# Fitting a nanobody to a charged helical surface

A surface rich in aspartate and lysine poses a chemical problem: water already suits those side chains, so a binder must compensate for any water it displaces. This site, on a bacterial DUF2853 family protein, mixes such charges with nonpolar groups across helices and loops.

Target sequence: MSKRDDLIAKYADDLKNKCGMTPDMDLLTKVTIGCGPSIYNDDASTVAGSQASELETVKNNFLMKKLGLADGPQLMDGINSVIETYGKSERSKYRAVVYYMLTKHFGKESTYG

Starting nanobody: EVQLVESGGGLVKPGGSLRLSCAASGFTVSDYIMFWFRQAPGKEREFVSAIFQDGDTQYADSVKGRFTISRDNAKNSLYLQMNSLRAEDTAVYYCVTVDSEGRKYKQYWGQGTLVTVSS

Modelled complex:
Amino acid sequence: MSKRDDLIAKYADDLKNKCGMTPDMDLLTKVTIGCGPSIYNDDASTVAGSQASELETVKNNFLMKKLGLADGPQLMDGINSVIETYGKSERSKYRAVVYYMLTKHFGKESTYG
Amino acid sequence: EVQLVESGGGLVKPGGSLRLSCAASGFTVSDYIMFWFRQAPGKEREFVSAIFQDGDTQYADSVKGRFTISRDNAKNSLYLQMNSLRAEDTAVYYCVTVDSEGRKYKQYWGQGTLVTVSS
């Protein structure tokens, strides 16, 4: 049984049932692969929306470095919007789901081909 | 008690067709995302298709235009119509769903049905 495919099914479920989005499964798979081995670690595979240092890491390492976006207030606005859509009460916000939503939010699907 | 039972696999020549079935019990198929995954010999499992609660469907690029996922809510069953089959479609095909009630995710996989595409 592939652990990555198990996680992709979980991420699709969160996108549909917690975020109100019907996922593009090809993009979701590519985003999940792009997250690397951290997806297999319970702590490293999630984003704590209440910790400013984690959100700054998402901005710097994903939005700016991976997606190539210029720094500006729109980056943190997008992150906060995605966190709120996922739900502040949801404690297990998967990094791959957050990154998928951010890719869609900023129109950067082409980063994944 | 959740159960998924696949059927309809077999040997078929390239260009042929097969229809896979998945009989579900213990839950209502229209309440959950239903997936088909496959695993070719020596390869990792890969996504094939999904049908969502609202009826929207998604397909892997490698099967778009050839495969059609559907469900029959009255029979509580999931289907995969496979047309224009190719050798690279040879795999064990799995019916899959996820139950995410509460904080714990539980995945249910059928035992799989073998599809062999060979001349």

All structures and binding outcomes here are computed, and none is measured. Each design is compared with the parent sequence, meaning the best one so far. Numbering runs sequentially along each chain rather than by an antibody scheme, and residues belong to the binder unless marked as the target's.

## 1. Y32→R + Y105→S

In CDR1, Y32 has no steady target contact. In CDR3, Y105 lies against target K10 and Y94 and hydrogen-bonds to target D14. How does Y32→R + Y105→S compare with the starting sequence in affinity?

Prediction: It outperforms the start and becomes the parent sequence. S105 keeps only target K10. Elsewhere, I33, F37 and Q107 gain contacts with target D13, A9 and K10 respectively, while R45 leaves target M1. Removing the ring may let neighbours settle closer, but neither mutation can be credited alone.

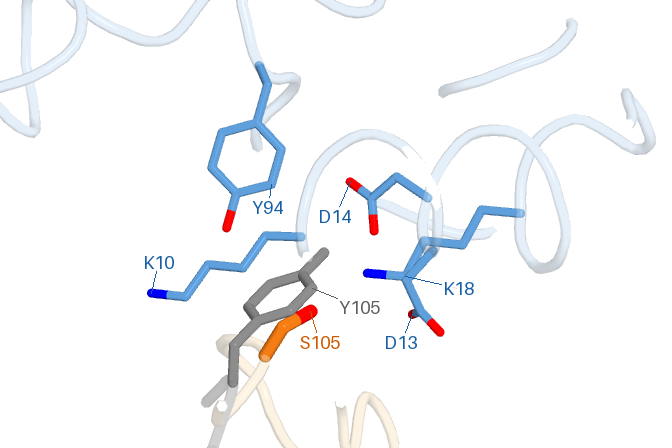
Y105→S near target K10, D13, D14 and Y94, with the old side chain gray, the new one orange and target residues blue. These views use one predicted model apiece and draw its polar contacts as dashes; a bond that most other predictions lack is treated as absent in the text.

## 2. Q107→V

Q107 in CDR3 hydrogen-bonds to the backbone of target D6 and rests against target K10. Suppose we swap in Q107→V: is that an upgrade for binding?

Prediction: Yes, a large upgrade, and it is carried forward. Valine nestles against target D6 and K10, and W109 meets target D5. Hydrogen bonds form to target T22 and D26, although some contacts disappear, including R45's salt bridge to target D6. A compact nonpolar group probably suits the carbon portions of these charged residues.

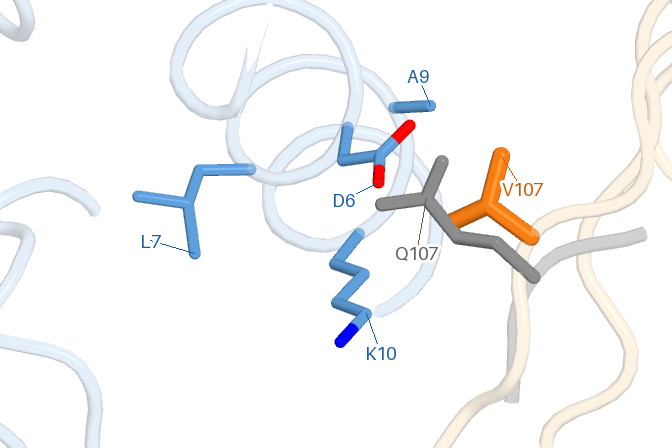
Q107→V beside target D6, L7, A9 and K10.

## 3. D31→T

D31 in CDR1 makes no lasting contact with the target. Should D31→T count as a downgrade?

Prediction: No, essentially a lateral move, so the parent sequence stays. Threonine finds no partner either, suggesting that this charge matters little.

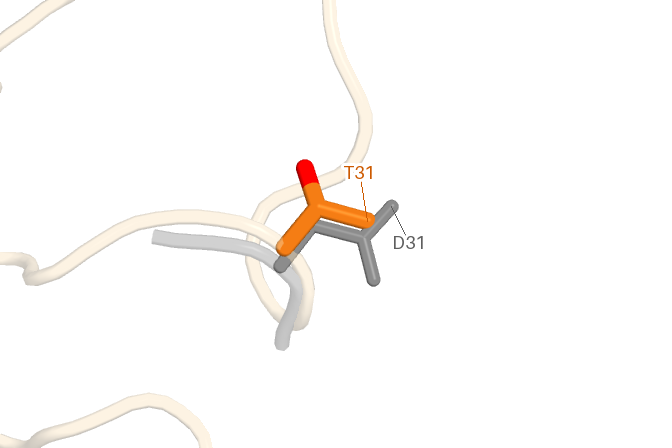
D31→T, with no target residue close enough to draw.

## 4. V107→Y

V107 sits against target D6 and K10. How does V107→Y compare with the parent sequence?

Prediction: It falls far short. The variant has no reliably modelled binding arrangement. Tyrosine's ring may be too bulky for a space that accommodates valine.

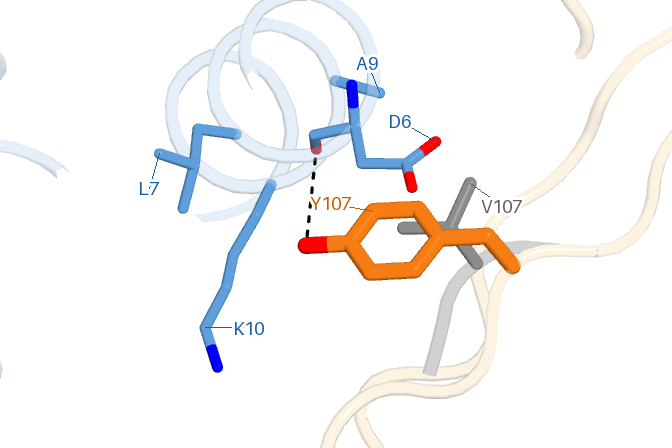
V107→Y beside target D6, L7, A9 and K10.

## 5. Q58→D

Q58 in CDR2 touches target M25 and hydrogen-bonds to its backbone. Would Q58→D be an upgrade?

Prediction: No, a severe downgrade, with the binder's placement left uncertain. Aspartate is shorter, lacks glutamine's hydrogen-bond donor and brings negative charge near target D24, any of which could hurt.

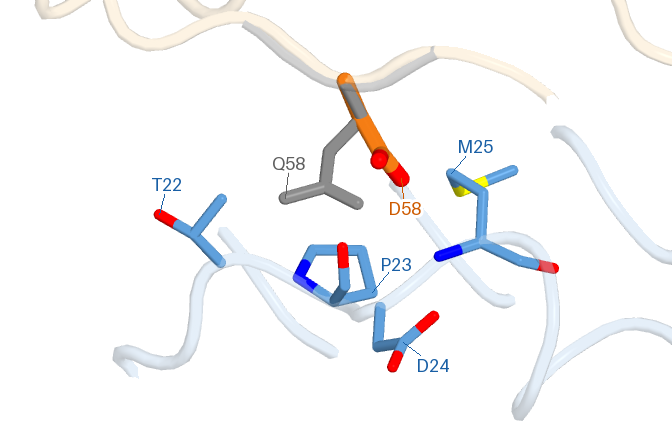
Q58→D laid onto the parent's pose, near target T22, P23, D24 and M25.

## 6. V98→A

V98 in CDR3 presses against target A9 and D13. Is V98→A a downgrade?

Prediction: Yes, a downgrade. Alanine only grazes target A9, and Q58 loses its hydrogen bond to the target M25 backbone. Trimming the side chain probably leaves a gap against the helix.

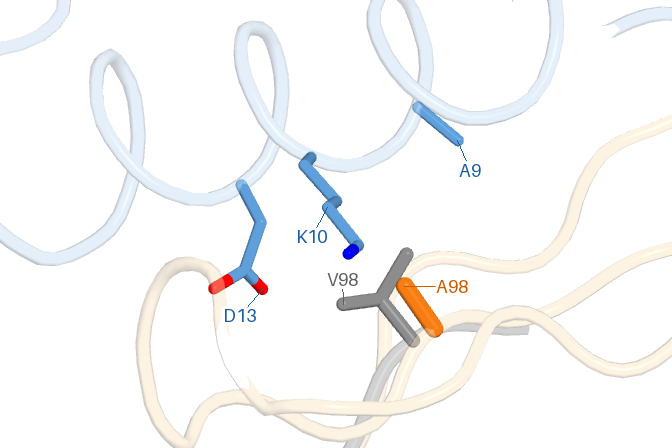
V98→A beside target A9, K10 and D13.

## 7. D54→W

D54 in CDR2 forms a salt bridge with target K16. How does D54→W measure up in affinity?

Prediction: It falls far below the parent sequence. Tryptophan hardly reaches target K16, though Q58 gains a hydrogen bond to the target P23 backbone. The lost charge pair is the likely cost.

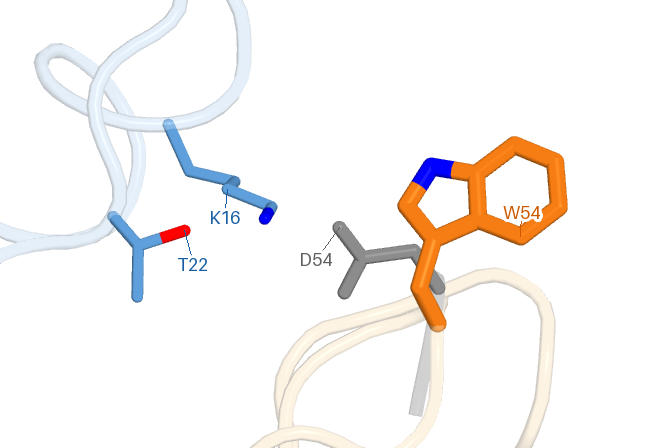
D54→W near target K16 and T22.

## 8. Y59→W

Y59 in CDR2 just brushes target D26. Suppose we introduce Y59→W: does binding improve?

Prediction: No, more of a wash, and the mutation is not kept. Tryptophan makes the same glancing contact, so the larger ring apparently has little to work with.

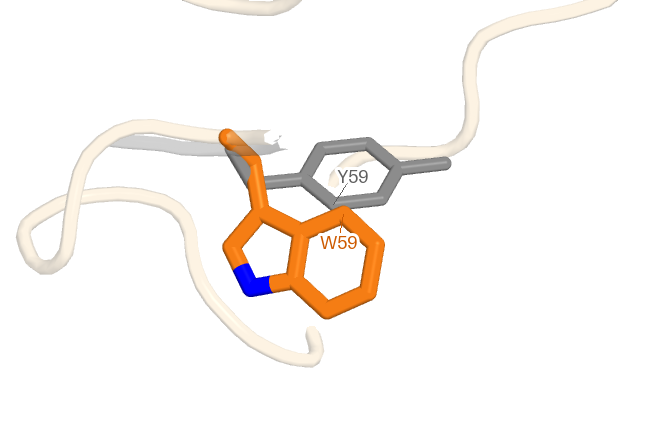
Y59→W, with no target residue within drawing range.

## 9. V98→A + G102→Y

V98 contacts target A9 and D13, while G102, also in CDR3, has no steady partner. Should V98→A + G102→Y be considered a downgrade?

Prediction: Yes, a large one. A98 scarcely meets target A9, and Y102 gains no stable contact. Q58 and S100 lose hydrogen bonds to target M25 and D13, and S105 leaves target K10. Because V98→A alone costs less, replacing the flexible glycine may further disturb the loop.

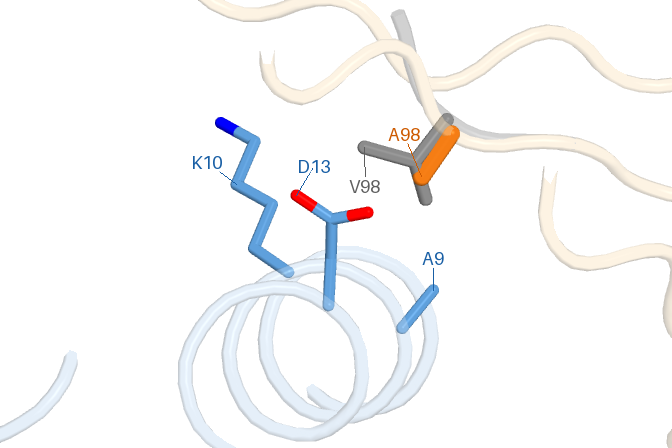
The V98→A mutation of this pair, with target A9, K10 and D13.

## 10. F52→D + V98→W

F52 in CDR2 covers target K16, T22 and P23, while V98 meets target A9 and D13. How does F52→D + V98→W compare with the parent sequence?

Prediction: It falls far short, and no trustworthy complex emerges. Aspartate may forfeit nonpolar packing and tryptophan may crowd the helix, but their effects cannot be separated.

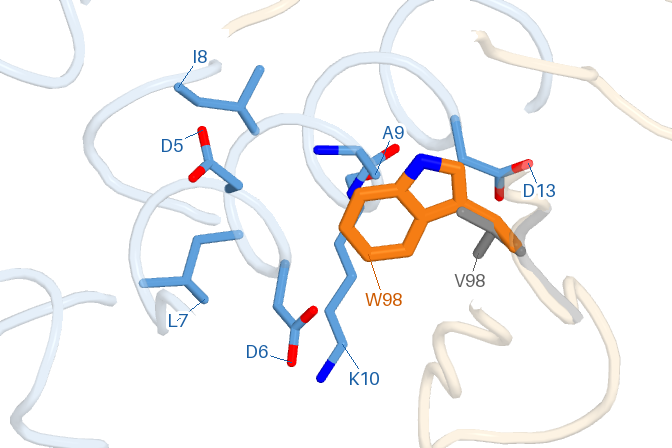
V98→W laid onto the parent's pose, with target residues including D6, A9, K10 and D13.

## 11. F52→W + S105→K

F52 rests on target K16, T22 and P23, and S105 touches target K10. Would swapping in F52→W + S105→K be an upgrade?

Prediction: No, about even, so the parent sequence stands. W52 keeps those partners and adds target A12. K105 forms salt bridges with target D13 and D14 but approaches positively charged target K18. Hydrogen bonds to target T22 and D26 vanish, so gains and losses may cancel.

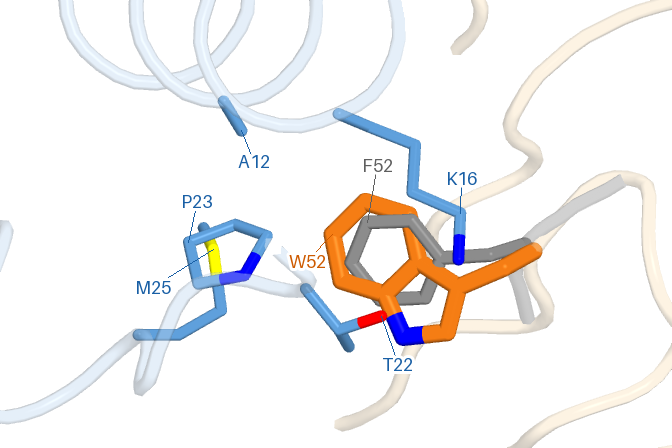
F52→W among target A12, K16, T22, P23 and M25.

## 12. F52→L

The F52 ring spans target K16, T22 and P23. Is F52→L a step down?

Prediction: Yes, a downgrade. Leucine reaches the same residues, but I33 loses target D13, and hydrogen bonds to target T22 and D26 disappear. A broad ring may fill this patch better than a branched chain.

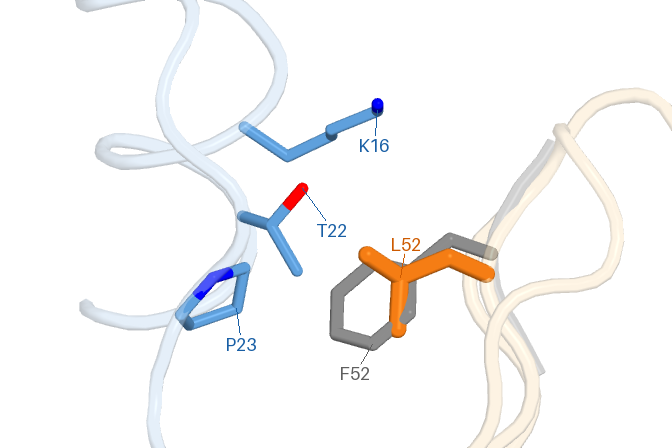
F52→L beside target K16, T22 and P23.

## 13. F52→Y + Q58→Y

F52 contacts target K16, T22 and P23, while Q58 holds target M25 through packing and a backbone hydrogen bond. How does F52→Y + Q58→Y fare?

Prediction: It trails the parent sequence badly. Y52 retains the ring's contacts. Y58 touches target D24 and M25 but hydrogen-bonds to the former instead, and D56 loses its bond to target T22. Losing glutamine's backbone bond may matter, though either mutation could be responsible.

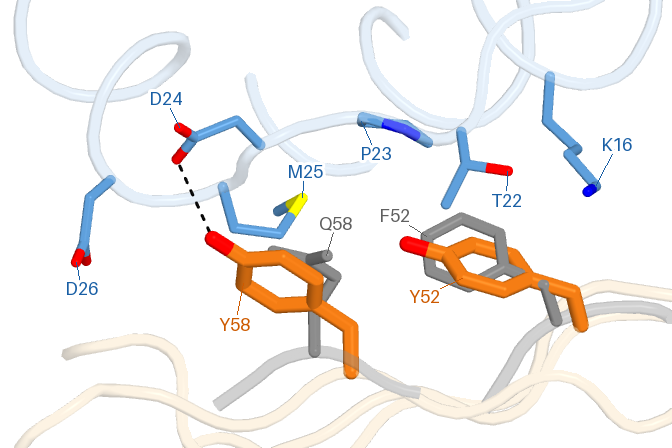
F52→Y + Q58→Y with target K16 and T22 through D26.

## 14. T57→I

T57 in CDR2 has no persistent target contact. Suppose we make T57→I: is that an upgrade?

Prediction: Yes, an upgrade, and it joins the parent sequence. Isoleucine has no steady partner either, so the contacts do not explain the gain.

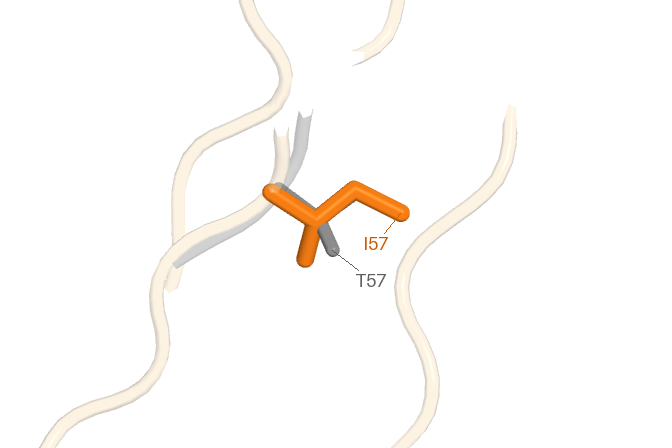
T57→I, with no target residue near enough to show.

## 15. F35→I + Y59→K

F35 in CDR1 lies against target A9 and A12, while Y59 now lacks a steady contact. Should F35→I + Y59→K count as a downgrade?

Prediction: No, essentially a lateral move, and neither mutation is kept. I35 retains only target A9, K59 skims target D26, and I33 loses target K16. The changes may be minor or may offset each other.

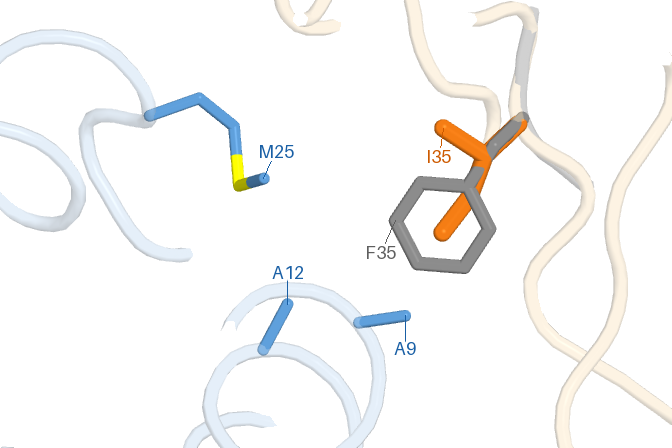
F35→I near target A9, A12 and M25.

## 16. F52→N

F52 still covers target K16, T22 and P23. How does F52→N compare in affinity?

Prediction: It falls far short of the parent sequence. Asparagine keeps only target K16. Among other shifts, Q58 loses its bond to target M25, and R103 approaches like-charged target R91. A small polar group probably cannot replace the ring's packing against the target loop.

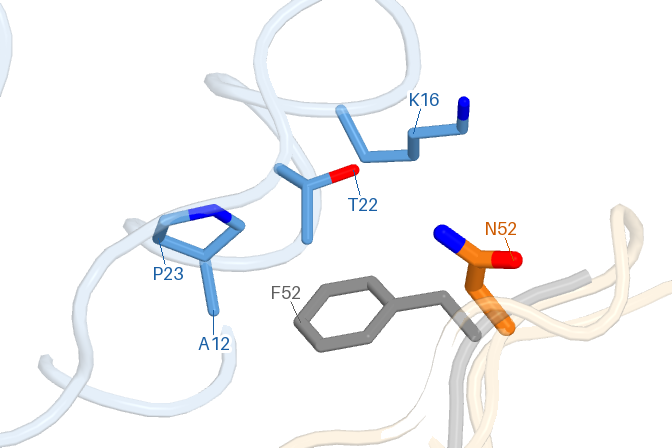
F52→N beside target A12, K16, T22 and P23.

## 17. I33→T + Q58→M

I33 in CDR1 leans on target D13 and K16. Q58 touches target P23 and M25, hydrogen-bonding to the latter's backbone. Would I33→T + Q58→M be an upgrade?

Prediction: No, a downgrade. T33 trades packing for a hydrogen bond to target D13. M58 contacts target T22, D24 and M25 without the backbone bond. Either exchange could account for the loss.

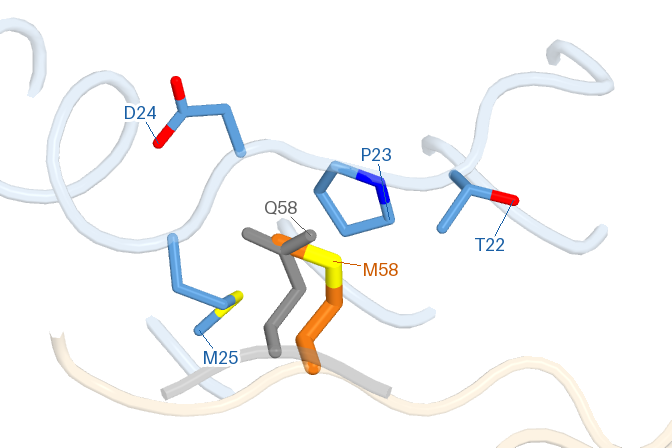
Q58→M beside target T22, P23, D24 and M25.

## What this target wants

The best overall is design 14, which carries Y32→R + T57→I + Y105→S + Q107→V. It is predicted to bind far better than the start, with a confidently modelled interface.

Final sequence: EVQLVESGGGLVKPGGSLRLSCAASGFTVSDRIMFWFRQAPGKEREFVSAIFQDGDIQYADSVKGRFTISRDNAKNSLYLQMNSLRAEDTAVYYCVTVDSEGRKSKVYWGQGTLVTVSS

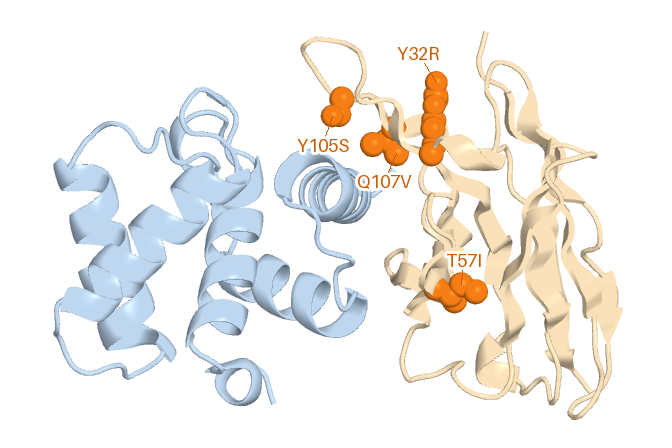
The final complex, with the target pale blue, the binder pale orange and side chains that differ from the start as orange spheres.

Along the target helix, the predictions favor medium-sized nonpolar side chains: V107 against target D6, A9 and K10, and V98 against target A9 and D13. Around the neighbouring loop, they favor an aromatic ring at binder position 52, an aspartate at 54 to pair with target K16, and a glutamine at 58 to reach the target M25 backbone. They also favor I57, for reasons the contacts leave open, and R32 with S105, which are supported only as a pair. Binder positions 31 and 59 appear more forgiving.

The predictions argue against shrinking V98, putting a bulky ring at 54 or 107, replacing the ring at 52 with a smaller group, or placing an acid at 58. Extra salt bridges alone do not guarantee a gain: on this charged surface, the favored binder combines well-sized nonpolar packing with a few well-placed polar partners.